# Designing a minibinder against archaemetzincin

Target, archaemetzincin: MQTILLQPIGDVGMVLVVRLKEMLESTLSGLHFQVAKRALPLLSTTYNKERNQYMAEENLKVLHELIINSSFSKVLGILDVDIYAPGFNFIFGQAEKPGKAALISLTRLRPEFYGHKSNDALFYERILKEALHEIGHMFGLDHCNRQCVMKFSNSIYDTDRKPASFCFTCTLKMAKAMTT

Starting binder: MELPYRLEISPKYIIYHFGNQSFRLRIFRRERLSDGNTIYFLVVDREGSPPERVVLYIDRRRRIYRSEELP

This is the structural model for those sequences.
Amino acid sequence: MQTILLQPIGDVGMVLVVRLKEMLESTLSGLHFQVAKRALPLLSTTYNKERNQYMAEENLKVLHELIINSSFSKVLGILDVDIYAPGFNFIFGQAEKPGKAALISLTRLRPEFYGHKSNDALFYERILKEALHEIGHMFGLDHCNRQCVMKFSNSIYDTDRKPASFCFTCTLKMAKAMTT
Amino acid sequence: MELPYRLEISPKYIIYHFGNQSFRLRIFRRERLSDGNTIYFLVVDREGSPPERVVLYIDRRRRIYRSEELP
Repeated sequence: MQTILLQPIGDVGMVLVVRLKEMLESTLSGLHFQVAKRALPLLSTTYNKERNQYMAEENLKVLHELIINSSFSKVLGILDVDIYAPGFNFIFGQAEKPGKAALISLTRLRPEFYGHKSNDALFYERILKEALHEIGHMFGLDHCNRQCVMKFSNSIYDTDRKPASFCFTCTLKMAKAMTT
Repeated sequence: MELPYRLEISPKYIIYHFGNQSFRLRIFRRERLSDGNTIYFLVVDREGSPPERVVLYIDRRRRIYRSEELP
């Protein structure tokens, strides 16, 4: 059984990461998730002052190197700063495809980011969707056009309109990748 | 080796279980191969989605060793 490390980066509440572990284990058979004992530092060298955002790629490399000689198959980083990749105004997450490392940003998943009242149920549903999406990429899944968590999200509206679950075809691809 | 899915095969349906999800796959054609494996031609219905047509190649131990999407 593969174990995926859940790795907070910077100031991320451990209660949140533990709850994400529980939701992921409930959603995905054949995978075990382990919460890291300590957060990694957020790389200040990835900060872009003009954007007020952090470049995702360098944090992704750190996560890859973190686990390369460990018993963990993959790592999902969780950070709470706004992130970007070249050519994008922002991203919700990024993953190696296929690969060992992915990360998600909580910042734009919060209802408060959009001027709305606090809503924990919505927040955790969004976190689960983004985590599943990036995990799918780590197992080699492409974007999907069906009602599927692998559907591409241009905005939080797209995230809210897709399910926190894979379509049948994506579950077949996941199952193959998990056993190969 | 533990599989990430489980199959329940009946004359008209295969129930495919993956994590907390289950899919009912309607069998519209089945072909037994000379090696004892079976090809199932299936329609997958999901509420809110168009039907999917898939082909599963299943061995005698109920393991999927090949799959294909049909147009």

All structures and binding outcomes here are computed predictions rather than experimental measurements.

1. Does predicted binding survive Glu52Asp intact? Yes, intact. Glu52, on the binder's fifth strand, forms a salt bridge with target Arg146, packs against it and hydrogen-bonds to target Thr169. The shorter aspartate keeps only the salt bridge, so the extra reach seems dispensable here. The starting design stays in place.

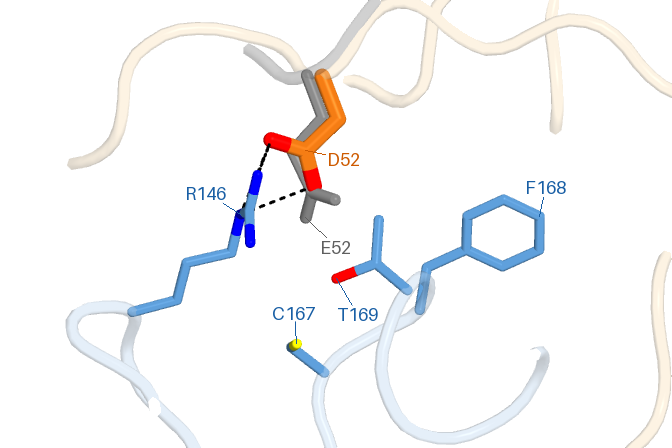
Glu52Asp beside target Arg146, Cys167, Phe168 and Thr169, with the old side chain gray, the new one orange and target residues blue. The close-ups each come from a single predicted structure, whose polar contacts are dashed; the description keeps to bonds found in a majority of the models.

2. Is predicted binding enhanced by Glu2Met + Gln21Glu + Leu25Trp? No, greatly diminished. Before the swaps, binder loop residue Glu2 only grazes the target. On the third strand, Gln21 rests on target Ser165 and hydrogen-bonds to the Phe166 backbone, while Leu25 lies against target Phe168. The candidate cannot be placed reliably on the target, so contacts cannot explain the loss, though tryptophan may be too bulky.

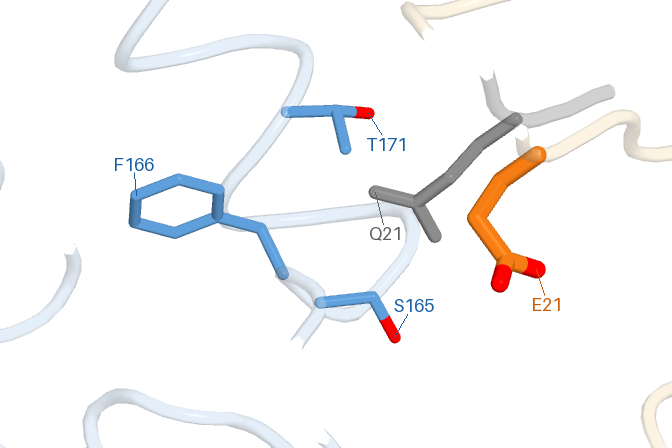
Gln21Glu with target Ser165, Phe166 and Thr171.

3. Up, down, or flat: predicted binding after Phe23Met? Down. Binder Phe23, on the third strand, covers target Cys167, Phe168 and Thr171; methionine reaches only Phe168. Binder Leu56 also loses target Leu172, and new hydrogen bonds from the loops do not compensate. A broad aromatic ring probably fits this patch better than a flexible chain.

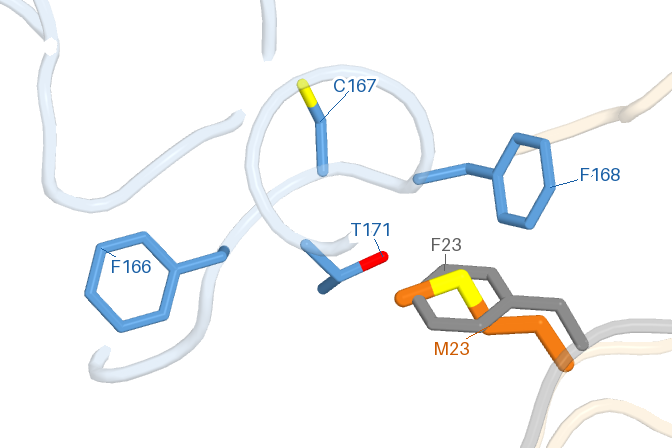
Phe23Met with target Phe166, Cys167, Phe168 and Thr171.

4. Does modelled binding hold up under Val44Ala? Yes, it holds. Valine and alanine both touch target Phe168 from the binder's fourth strand. Several other binder residues surround that ring, which may make the trimmed methyl groups expendable. With no gain, the swap is set aside.

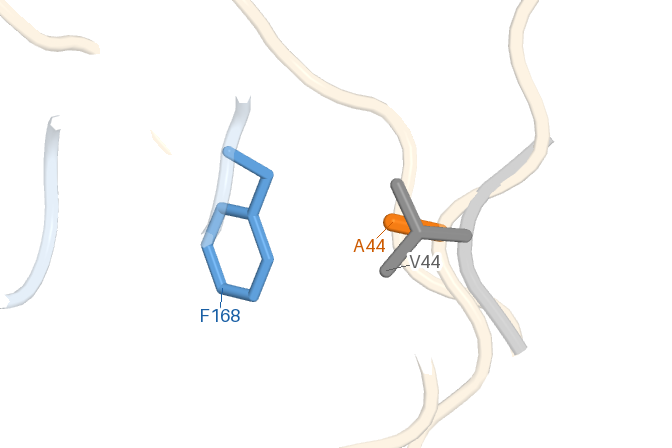
Val44Ala next to target Phe168.

5. Does Ser49Val enhance predicted binding? No, it is essentially unaltered. This binder loop serine only brushes target Gln147, and valine finds no lasting partner. Little contact is lost and none is gained, so serine stays.

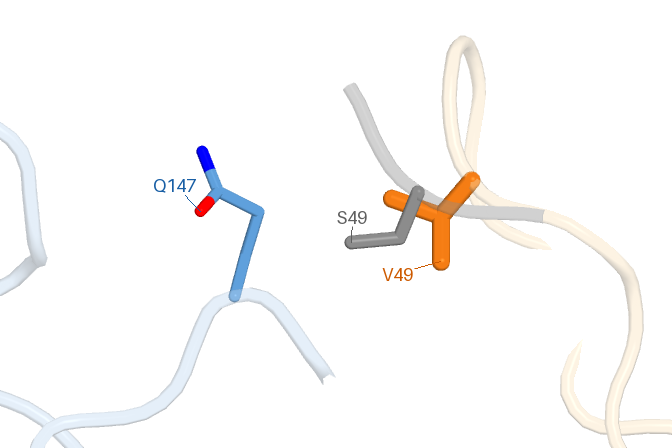
Ser49Val near target Gln147.

6. Up, down, or flat: computed binding after Gln21Phe + Ser49Leu + Glu69Gln? Far down. Binder Phe21 lies against target Thr27 and Ser165 but cannot make glutamine's hydrogen bond, and Leu49 finds no stable contact. On the sixth strand, neutralizing Glu69 removes a salt bridge to target Arg146. Binder Tyr16 also loses its hydrogen bonds to target Thr171. Lost polar pairing plausibly matters, but no single swap can be blamed.

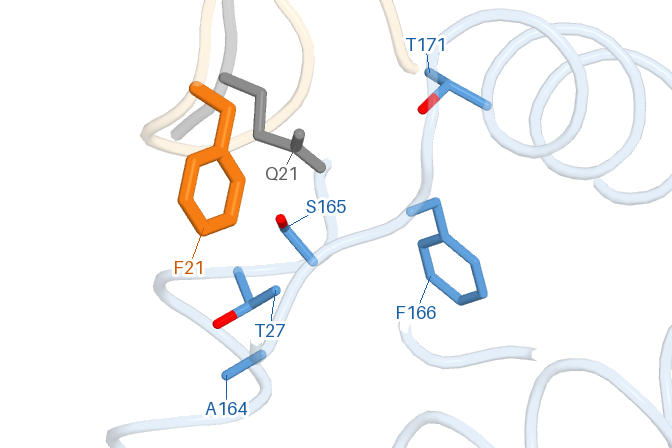
Gln21Phe with target Thr27, Ala164, Ser165, Phe166 and Thr171.

7. Does predicted binding survive Ser67Phe? Yes, and it improves. Serine, on the binder's sixth strand, scarcely reaches target Leu172, whereas phenylalanine spreads over Leu172, Lys173 and Lys176. Lysines have long hydrocarbon stems, so the ring likely gains nonpolar contact with them as well as the leucine. Binder Glu52 also picks up contact with target Phe168. This becomes the best design so far.

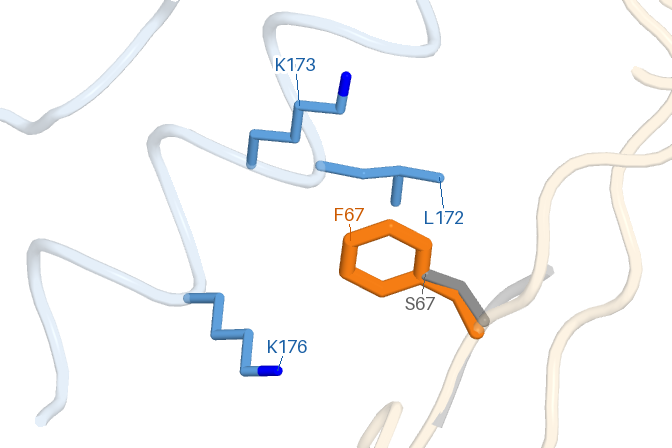
Ser67Phe with target Leu172, Lys173 and Lys176.

8. Is modelled binding enhanced by Ser49Glu? No, essentially unaltered. In the best design so far, Ser49 touches target Gln147 and hydrogen-bonds to its backbone. Glutamate does the same and also reaches target Arg146, but binder Glu52 loses its hold on target Phe168. Gain and loss may cancel, and the swap is not kept.

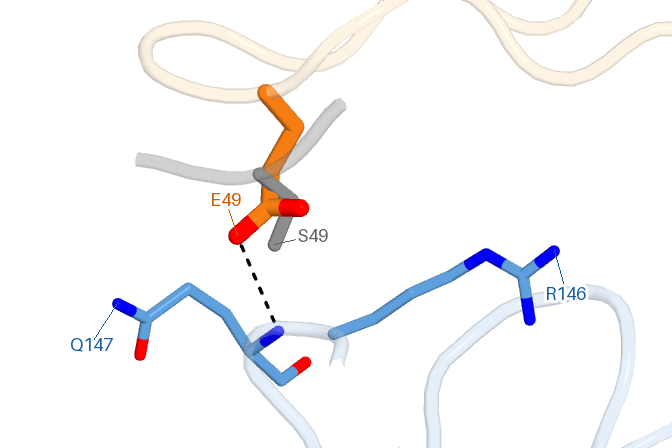
Ser49Glu with target Arg146 and Gln147.

9. Up, down, or flat: predicted binding after Gln21Glu + Phe23Tyr + Phe67Trp? Flat. Binder Glu21 stays on target Ser165 but gives up the hydrogen bond to the Phe166 backbone. Tyr23 now supplies one, still covering target Phe168 and Thr171 though leaving Cys167. Trp67 meets the same residues as phenylalanine. Retaining aromatic rings probably preserves the fit, but nothing is carried forward. This tolerance of Glu21 also shifts suspicion in candidate 2 toward its other swaps.

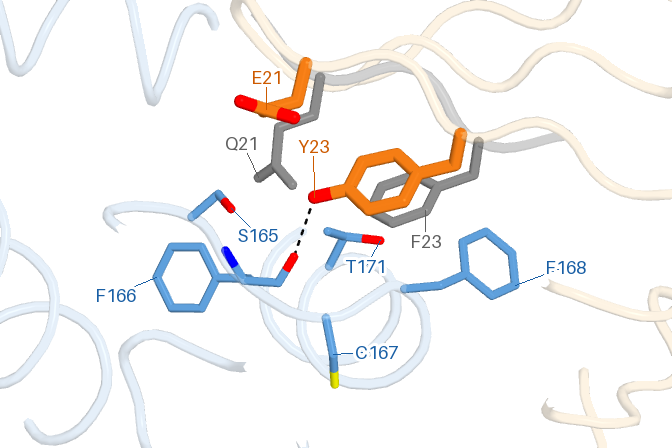
Phe23Tyr and Gln21Glu with target Ser165, Phe166, Cys167, Phe168 and Thr171.

10. Does computed binding come through Asn20Val + Glu52Asn + Leu56Trp intact? No, it weakens sharply. Val20, in a binder loop, keeps the backbone hydrogen bond to target Thr27 but leaves Ser26. Neutral Asn52 loses glutamate's salt bridge and hydrogen bonds, and binder Glu69 also parts from target Arg146. On the fifth strand, Trp56 adds target Phe168 to leucine's contact with Leu172. Either its bulk or the lost polar network could be responsible.

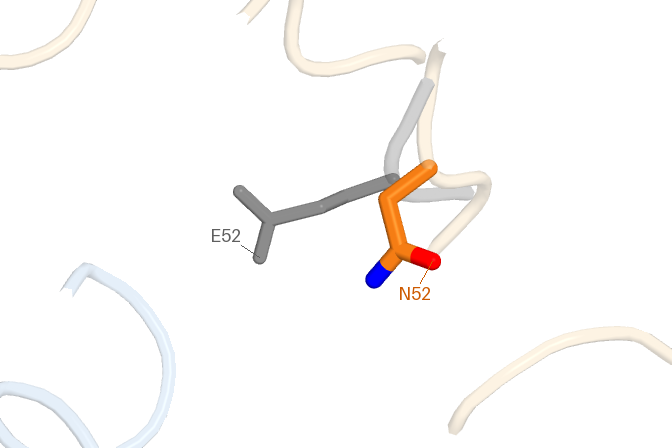
Glu52Asn, with the old binder laid onto the new pose and no target residue near enough to draw.

11. Is predicted binding enhanced by Phe23Glu + Leu25Glu + Glu69Phe? No, severely diminished. Binder Phe23 and Leu25 had covered target Phe168, while Glu69 paired with target Arg146 and Lys173. No trustworthy complex emerges, so any explanation is tentative: the swaps put charges against a nonpolar ring and remove an acid from a basic patch.

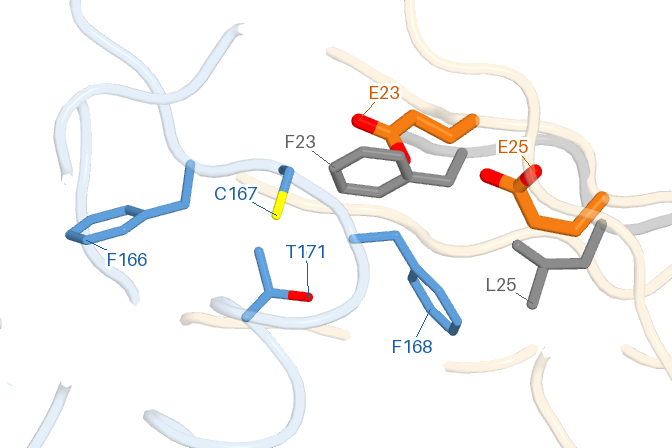
Phe23Glu and Leu25Glu laid onto the earlier design's pose, with target Phe166, Cys167, Phe168 and Thr171.

12. Up, down, or flat: modelled binding after Glu52Arg? Down. Binder Glu52 had a salt bridge with target Arg146 and hydrogen bonds to target Phe168 and Thr169. Arginine still lies against Arg146 but forfeits those bonds and brings positive charges together. That repulsion, with little to offset it, is a likely cost.

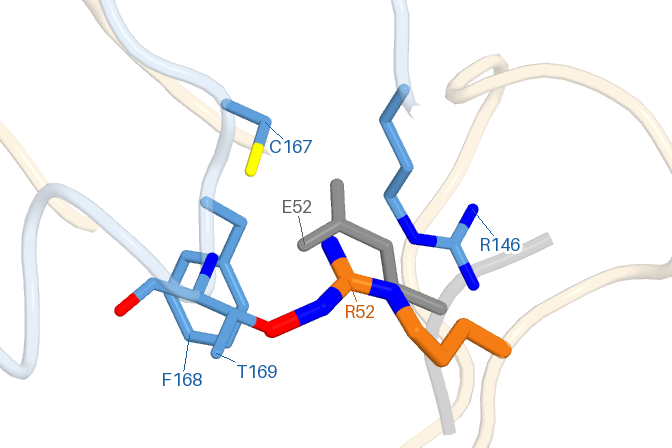
Glu52Arg with target Arg146, Cys167, Phe168 and Thr169.

13. Does predicted binding survive Arg46Glu + Ser49Glu + Glu52Arg? Yes, and it improves. Binder loop position 46 trades a hydrogen bond to the backbone of target Gln147 for one to the backbone of Phe168. Glu49 keeps serine's bond to Gln147 and lies against target Arg146. Arg52 again sits near that like charge, but now hydrogen-bonds to target Thr169. Neither Ser49Glu nor Glu52Arg helps alone, and Arg46Glu is untested alone, so the credit belongs to the combination. Perhaps the new acids offset the neighboring arginines. These swaps join Phe67 in the best design so far.

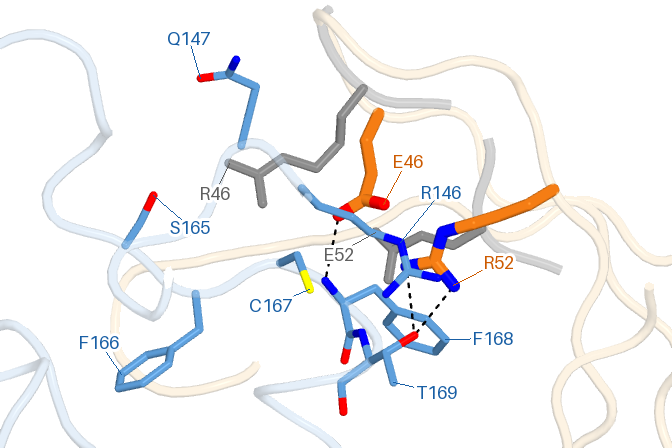
Glu52Arg and Arg46Glu with target Arg146, Gln147, Ser165, Phe166, Cys167, Phe168 and Thr169.

14. Is computed binding enhanced by Phe18Ala + Leu56Ile + Phe67Leu? No, greatly diminished. Phe18, on the binder's second strand, nestles among target Leu28, Thr171, Met174, Ala175 and Met178; alanine only skims the area. Ile56 loses target Phe168 and Leu172, while Leu67 keeps Leu172 but trades Lys173 for Thr169. Lost nonpolar packing is the likely cause, though the individual shares are unknown.

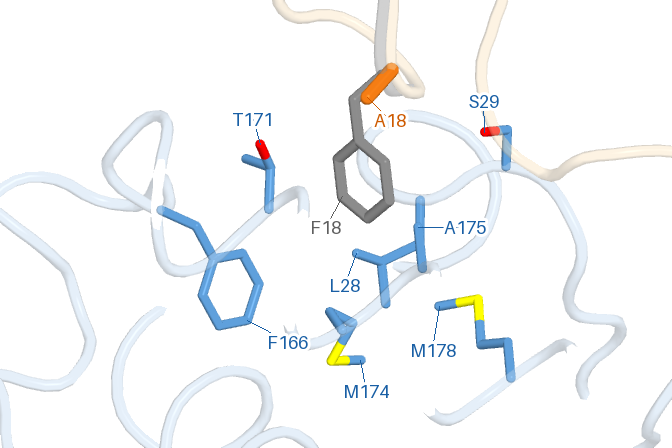
Phe18Ala with target Leu28, Ser29, Phe166, Thr171, Met174, Ala175 and Met178.

15. Up, down, or flat: predicted binding after Phe18Gln + Val54Leu + Glu69Lys? Steeply down. Polar Gln18 makes only glancing contact where the ring sat. Leu54, on the binder's fifth strand, touches target Phe168 as valine did. Lys69 gives up the salt bridge to target Arg146 and the hydrogen bond to Thr169. Losing the ring and reversing the charge could each contribute.

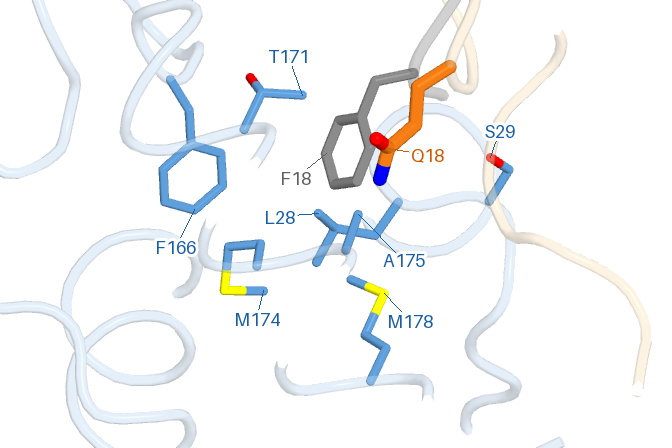
Phe18Gln with target Leu28, Ser29, Phe166, Thr171, Met174, Ala175 and Met178.

16. Does modelled binding survive Phe18His + Leu25Ile + Glu46Asp intact? No, it weakens greatly. Binder His18 still meets target Leu28, Thr171 and Met178 but loses Met174 and Ala175. Ile25 stays on target Phe168, and Asp46 exchanges its predecessor's hydrogen bond for a salt bridge with target Arg146. As in the other candidates replacing Phe18, binder Tyr16 loses its hydrogen bonds to Thr171. The pattern suggests this site needs a large nonpolar ring, although Phe18 is never swapped alone.

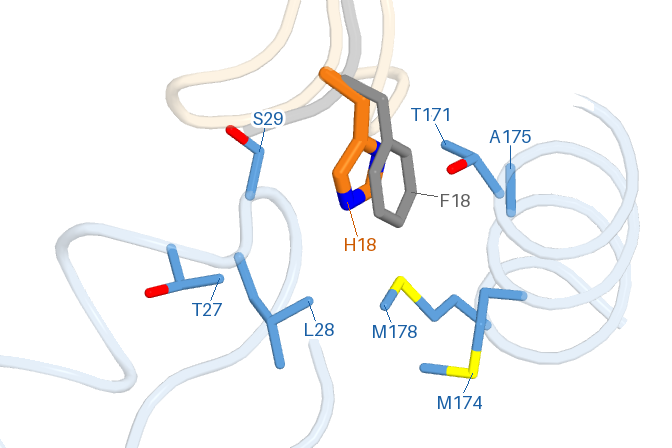
Phe18His with target Thr27, Leu28, Ser29, Thr171, Met174, Ala175 and Met178.

The best design overall is candidate 13, carrying Arg46Glu + Ser49Glu + Glu52Arg + Ser67Phe. Its interface is modelled with confidence, and it is predicted to bind far better than the starting design.

Final binder: MELPYRLEISPKYIIYHFGNQSFRLRIFRRERLSDGNTIYFLVVDEEGEPPRRVVLYIDRRRRIYRFEELP

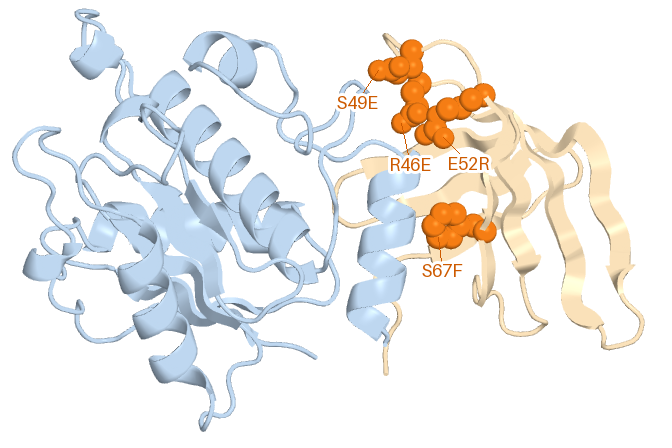
The final complex, with the target pale blue, the binder pale orange and side chains that differ from the start as orange spheres.

The predictions favor a binder that covers the nonpolar face of the target helix running from Phe168 to Thr179. That means phenylalanine at binder position 18, aromatic rings at 23 and 67, and Tyr16 hydrogen-bonded to target Thr171. Binder Leu25, Val54 and Leu56 complete the packing around target Phe168 and Leu172, while position 44 tolerates alanine.

Near target Arg146, the predictions favor keeping binder Glu69 and combining Glu46, Glu49 and Arg52. They disfavor Arg52 on its own and methionine at 23. Less certainly, because the evidence comes from combined swaps, they argue against small or polar residues at 18, acids at 23 and 25, tryptophan at 25 or 56, and removing the negative charge at 69.